Target, a GYD domain-containing protein from a Chloroflexota bacterium: MQYILLVRLSPEGIDATLENPRAPLDAERSVSMPDVSSLGIYAVLGPYDFVAIIDAPDNDAAARWSIAFSARVRGEITTMPAVPISHLEGPGDPDRSIEASEPLPGQTSQTGL

Starting design, a 71-residue minibinder: NEDDADAGTEPDKLRRVQRRIRQYRRRLRKIERKIAEAKNESPEAYELLKFLRRTIKKKLRELEAEERRRQ

In silico complex, binder last:
Amino acid sequence: MQYILLVRLSPEGIDATLENPRAPLDAERSVSMPDVSSLGIYAVLGPYDFVAIIDAPDNDAAARWSIAFSARVRGEITTMPAVPISHLEGPGDPDRSIEASEPLPGQTSQTGL
Amino acid sequence: NEDDADAGTEPDKLRRVQRRIRQYRRRLRKIERKIAEAKNESPEAYELLKFLRRTIKKKLRELEAEERRRQ
Repeated sequence: MQYILLVRLSPEGIDATLENPRAPLDAERSVSMPDVSSLGIYAVLGPYDFVAIIDAPDNDAAARWSIAFSARVRGEITTMPAVPISHLEGPGDPDRSIEASEPLPGQTSQTGL
Repeated sequence: NEDDADAGTEPDKLRRVQRRIRQYRRRLRKIERKIAEAKNESPEAYELLKFLRRTIKKKLRELEAEERRRQ
């Protein structure tokens, strides 16, 4: 399951990142949890400084990863379970294919002439 | 301060805001140097530091607004 982490650096986190611009990547890589994968970390505009996306088996694993990452990056993290919009289409549905069900309502004119 | 039924709260608060302003101005100067260094070295660091500069500038604007209100 995917989780979105909204990260706001503390003043100490700002200073650490100033000194080492790779500090957020180093922090992310130093969290060693075999069942949690980092899918990416992004610097963003707005009220937050970074957004991280992780894949974790459950809320407890995501929370533990977030706590460990928070301590290393030196920031506050809001962790949100997330579902990709494309996932809601049912990518594994074998019979929801686009094959014809009914004629398209506006497409009878192709024979026009 | 001995007359300080009033002085201990408001003048101290203004002084703390001004100290925070100086701290963030130092961070801003430092990040400008780090951005210049990263420009030719690491595209990821360059972009990240530019985003972090916006955080610093935003906080500085908030503190400067607070300073104006307290003056």

The site on the target combines a helical stretch carrying I14, D15, T17, L18 and E19, the adjoining P21 and R22, and a strand-and-loop surface from A43 to F50. The binder meets it with two helices. All structures and binding outcomes here are computed by a model, and none is measured experimentally.

The first mutant changes I to Y at position 31, in the binder's first helix, where isoleucine rests against target L18. It is a poorer predicted binder. The model cannot place it with confidence, perhaps because the ring is too bulky for this spot.

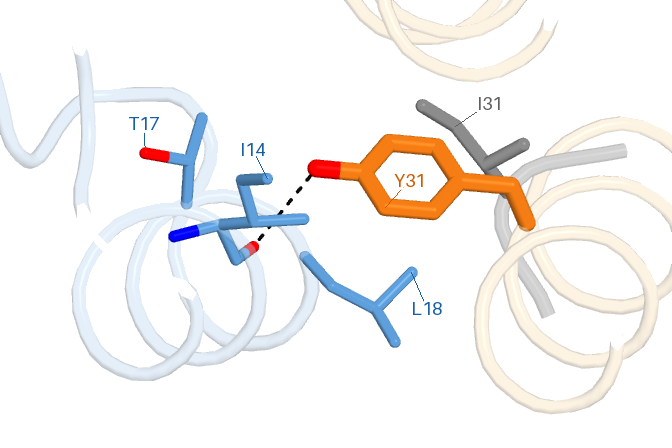
I to Y at position 31, with the old side chain gray, the new one orange, and target I14, T17 and L18 blue. Only one of the repeated predictions is pictured each time, with dashes for its possible hydrogen bonds; the description keeps to bonds found in a majority of the models.

In the second helix, L to Y at position 49 replaces a leucine touching target P21. The result is a predicted gain, and this becomes the best design so far. Tyrosine keeps that contact, lies against target L18 and hydrogen-bonds to its backbone. The ring probably helps by spanning both residues.

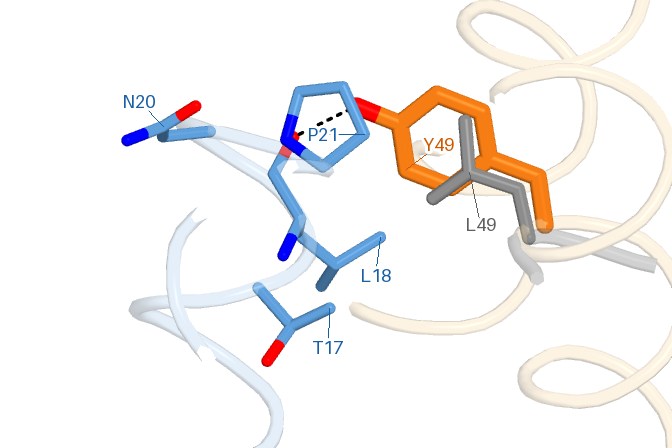
L to Y at position 49, with target T17, L18, N20 and P21.

A to L at position 45 alters another second-helix contact with target P21. The predicted loss is large. Leucine still touches the proline, but binder Y49 loses its hold on target L18, and new polar contacts elsewhere do not compensate. The extra bulk may shift the helix.

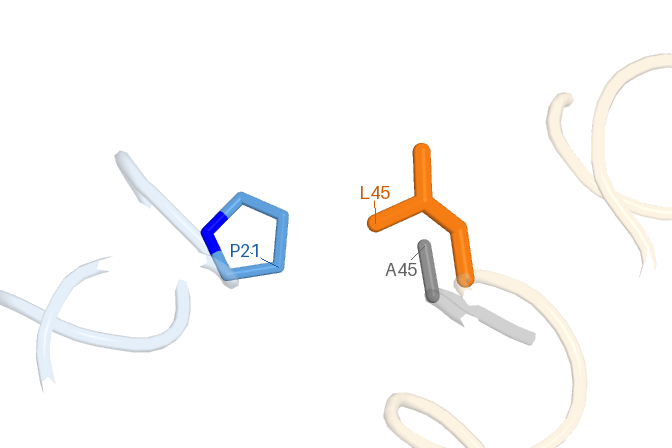
A to L at position 45, beside target P21.

E to L at position 2 changes a binder loop residue with no lasting target contact. Predicted binding is essentially unchanged, and glutamate stays. Leucine finds no partner either, which suggests that the position lies outside the interface.

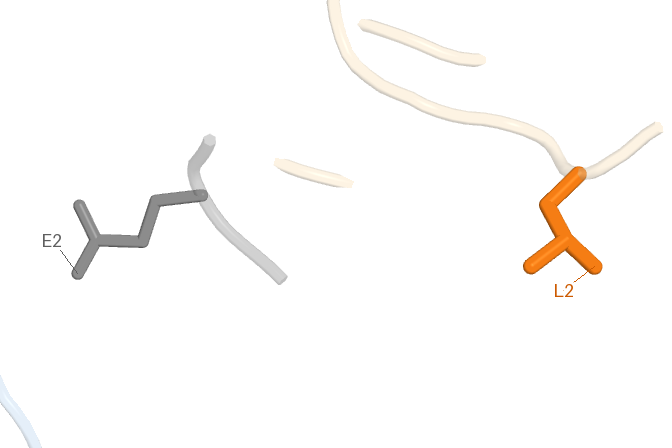
E to L at position 2, with the old binder overlaid on the new pose and no target residue near enough to draw.

The next mutant pairs E to V at position 2 with R to G at position 27. That first-helix arginine touches target P11 and L18 and forms a salt bridge with D15. By the model, the mutant is far less likely to bind, and it has no reliable placement. Glycine removes the bridging side chain and tends to destabilize helices, making it the likelier cause, though it is not tested alone.

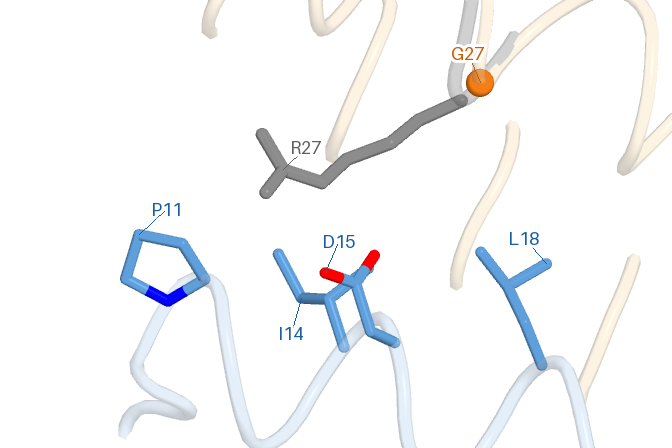
R to G at position 27, overlaid on the earlier pose, with target P11, I14, D15 and L18.

K to E at position 30 and I to K at position 31 replace a salt bridge to target E19 and a nonpolar contact with target L18. This is a much poorer predicted binder, with no dependable bound arrangement. Repulsion from E19 and a charge pressed against L18 could both contribute.

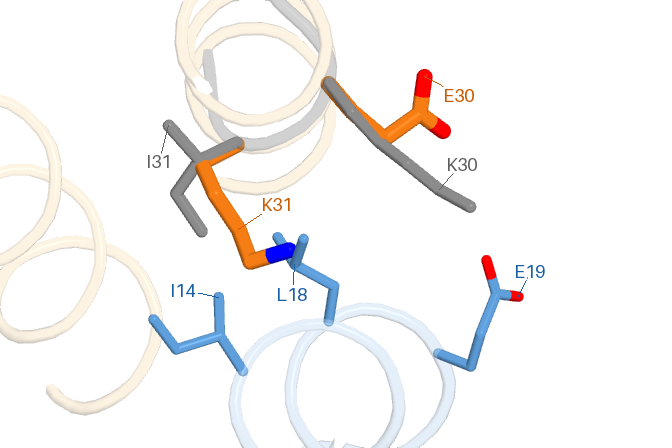
K to E at position 30 and I to K at position 31, overlaid on the earlier pose, with target I14, L18 and E19.

F to I at position 51 changes a second-helix residue lying across target A43, V44 and L45. The mutant is a better predicted binder, so I51 is carried forward with Y49. Isoleucine touches the same residues, while binder K34 and Y49 gain hydrogen bonds to the target backbone at L18 and T17, respectively. A smaller side chain may let the helices seat more comfortably.

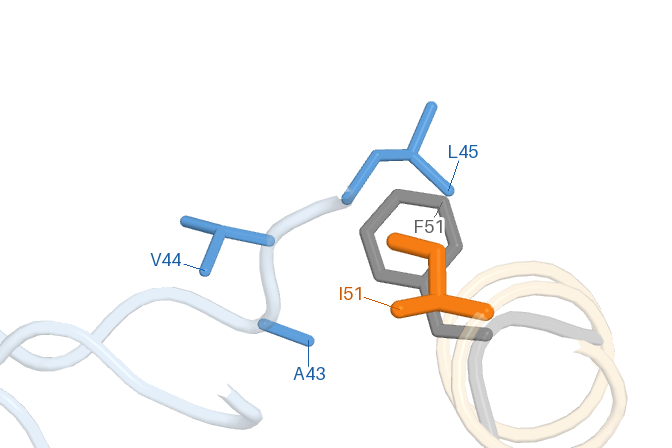
F to I at position 51, with target A43, V44 and L45.

One turn away, L to E at position 48 replaces a leucine contacting target P21 and F50. A large predicted loss follows, and the binder's placement becomes uncertain. These nonpolar neighbors probably cannot repay the cost of stripping water from a carboxylate.

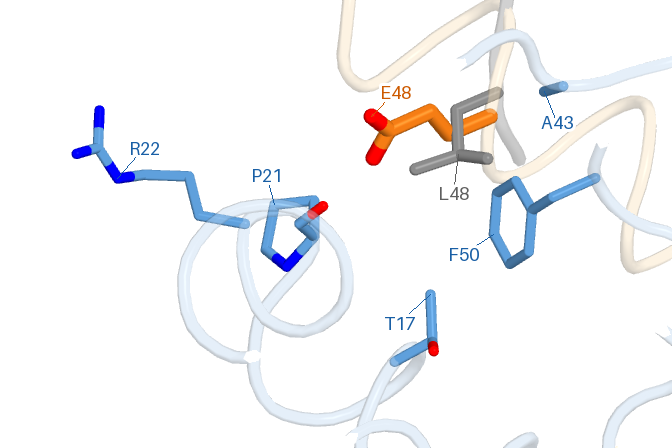
L to E at position 48, overlaid on the earlier pose, with target P21, R22 and F50.

R to K at position 27 exchanges the arginine that meets target P11, D15 and L18. The model finds this mutant less likely to bind. Lysine keeps only the salt bridge to D15, suggesting that arginine's packing matters alongside its charge.

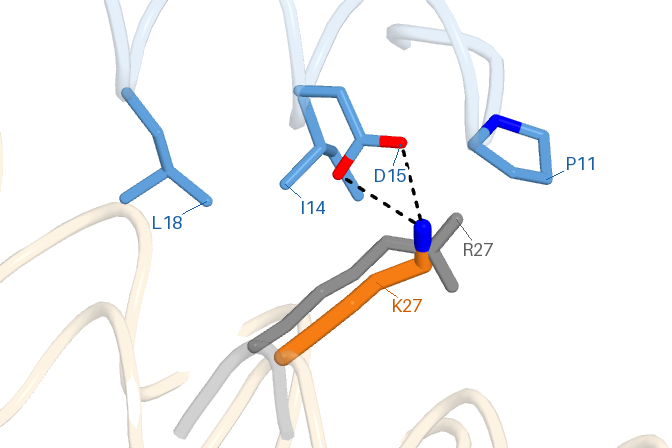
R to K at position 27, with target P11, D15 and L18.

Y to F at position 49 removes the hydroxyl from a tyrosine that touches target T17, L18 and P21 and hydrogen-bonds to the backbone of the first two. Predicted binding holds about level, and tyrosine stays. Phenylalanine still covers L18 and P21 without those bonds, so the ring appears to supply most of the benefit.

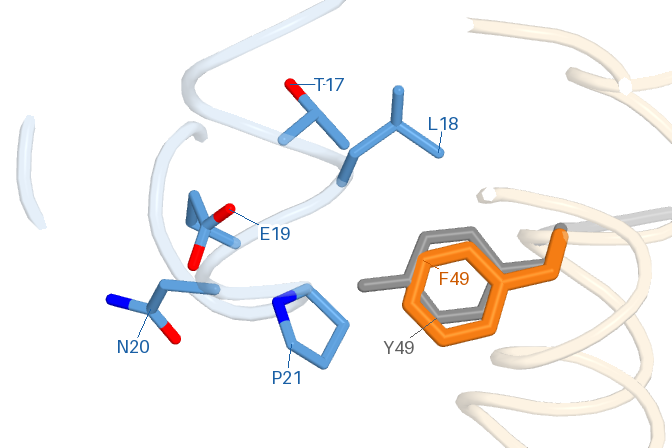
Y to F at position 49, with target T17 through P21.

L to F at position 52 enlarges a second-helix residue seated on target I14 and T17. This makes a far poorer predicted binder. The ring keeps T17 but trades I14 for target L9 and F50, and binder T55 loses its hydrogen bond to target D49. It may be too large to fit without displacing its neighbors.

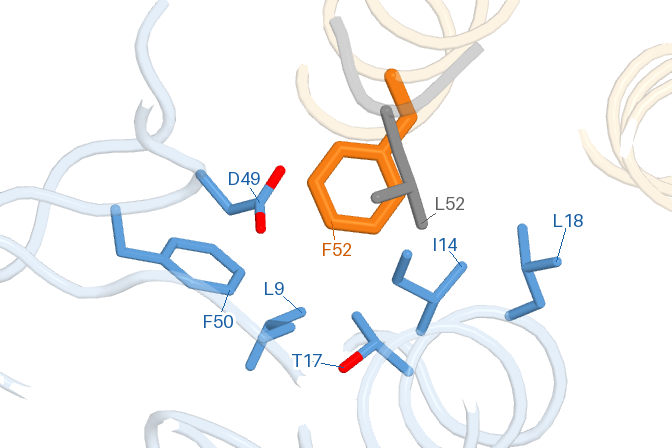
L to F at position 52, with target L9, I14, T17 and F50.

K to Y at position 34 comes together with Y to S at position 49. Both old residues hydrogen-bond to the backbone of target L18, and the tyrosine also covers T17, L18 and P21. The predicted loss is large, and the model settles on no clear complex. Removing the ring at 49 is a plausible cause, but the two effects cannot be separated.

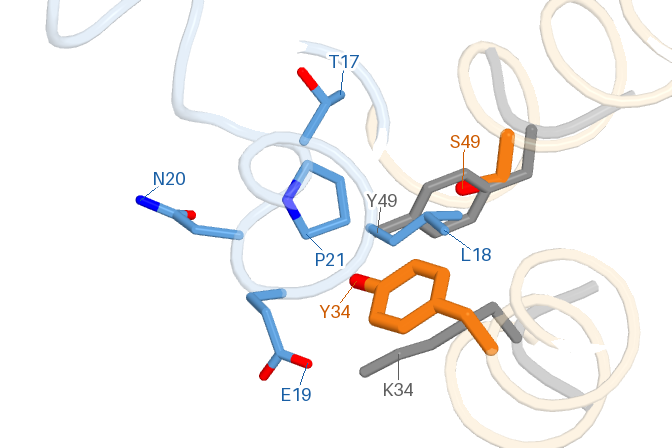
K to Y at position 34 and Y to S at position 49, with target T17 through P21.

A to D at position 45 revisits the alanine beside target P21. The mutant is less likely to bind, by the model. Aspartate keeps the proline contact and adds a salt bridge to target R22, yet binder Y49 loses contact with target T17. As with leucine here, a larger side chain seems to disturb the nearby tyrosine.

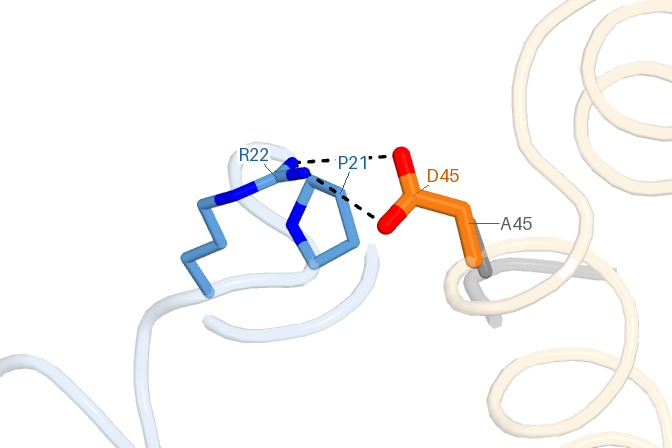
A to D at position 45, with target P21 and R22.

Farther along the second helix, T to I at position 55 is combined with K to H at position 59. The threonine touches and hydrogen-bonds to target D49, while the lysine has no regular partner. The predicted gain is large, and both substitutions join the best design so far. I55 lies against target D49 and F50, and H59 meets target R8, I14 and D49, hydrogen-bonding to the last. Elsewhere, binder Y24 and E44 gain contacts, while A45 and L48 give some up. The pair probably covers more surface while still satisfying D49, though neither can be credited alone.

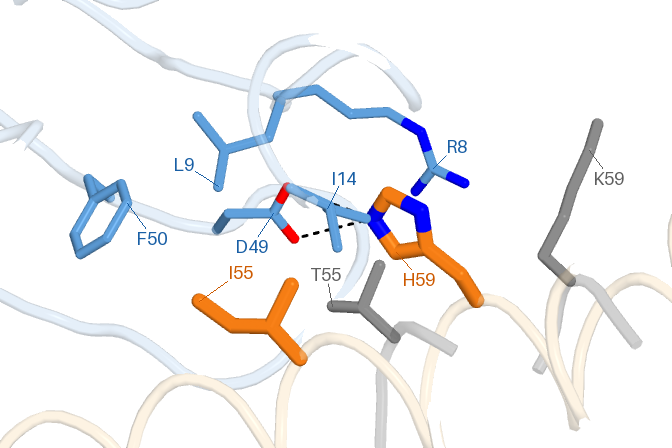
T to I at position 55 and K to H at position 59, with target R8, I14, D49 and F50.

R to S at position 54 shortens a second-helix side chain that leans on target L45. There is no clear predicted gain or loss, and arginine is kept. Serine makes no persistent contact, so this interaction looks dispensable.

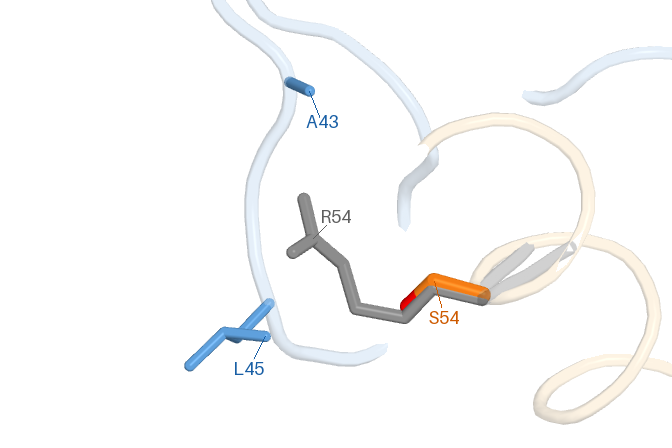
R to S at position 54, with target A43 and L45.

H to E at position 59 replaces the histidine set among target R8, I14 and D49. The mutant is a much poorer predicted binder and cannot be placed reliably. A negative charge beside D49 probably turns a hydrogen bond into repulsion.

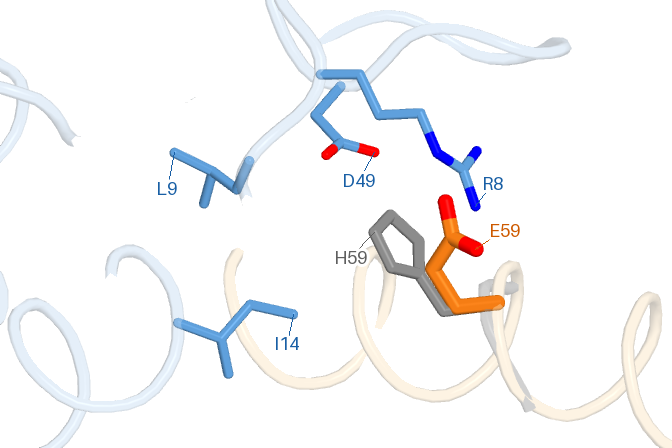
H to E at position 59, overlaid on the earlier pose, with target R8, I14 and D49.

H to W at position 59 and E to D at position 62 change that same histidine and a second-helix glutamate salt-bridged to target R8. The model rates binding far less likely and leaves the complex unresolved. Tryptophan may be too bulky, aspartate may fall short of R8, or both.

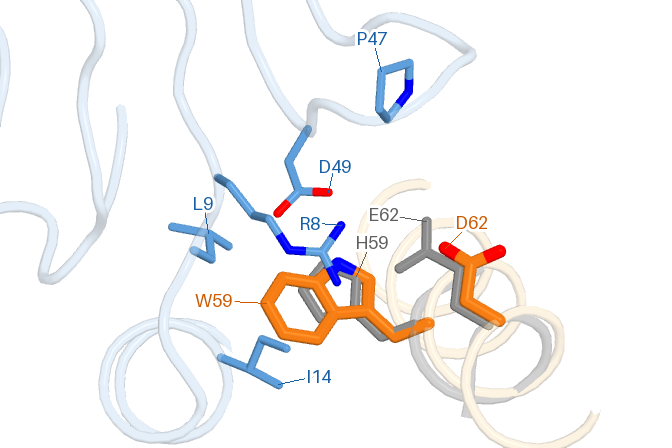
H to W at position 59 and E to D at position 62, overlaid on the earlier pose, with target R8, I14, P47 and D49.

The best design overall carries L to Y at position 49, F to I at position 51, T to I at position 55 and K to H at position 59. It is a far better predicted binder than the start, with a confidently modelled interface.

Final design: NEDDADAGTEPDKLRRVQRRIRQYRRRLRKIERKIAEAKNESPEAYELYKILRRIIKKHLRELEAEERRRQ

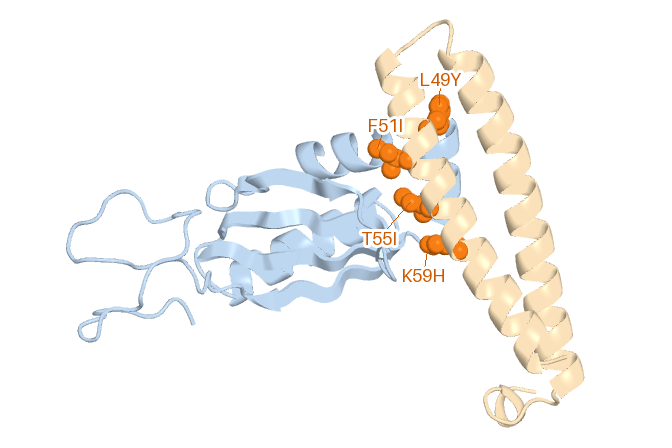
The whole final complex, with the target pale blue, the binder pale orange and the side chains that differ from the start as orange spheres.

Against this target, the predictions favor closely fitted nonpolar side chains bordered by complementary charges. On the binder's first helix, that means isoleucine at 31 against target L18, arginine at 27 for both packing and pairing with target D15, and lysines at 30 and 34 facing target E19. On the second, they favor small alanine at 45, leucines at 48 and 52, an aromatic ring at 49 across target L18 and P21, and isoleucine over phenylalanine at 51. Isoleucine at 55 and histidine at 59 together suit the patch around target D49, with glutamate at 62 reaching target R8. Binder positions 2 and 54 appear tolerant. The changes to avoid, by the model, are larger side chains at 45, aromatic bulk at 31 or 52, and negative charge at 48 or 59.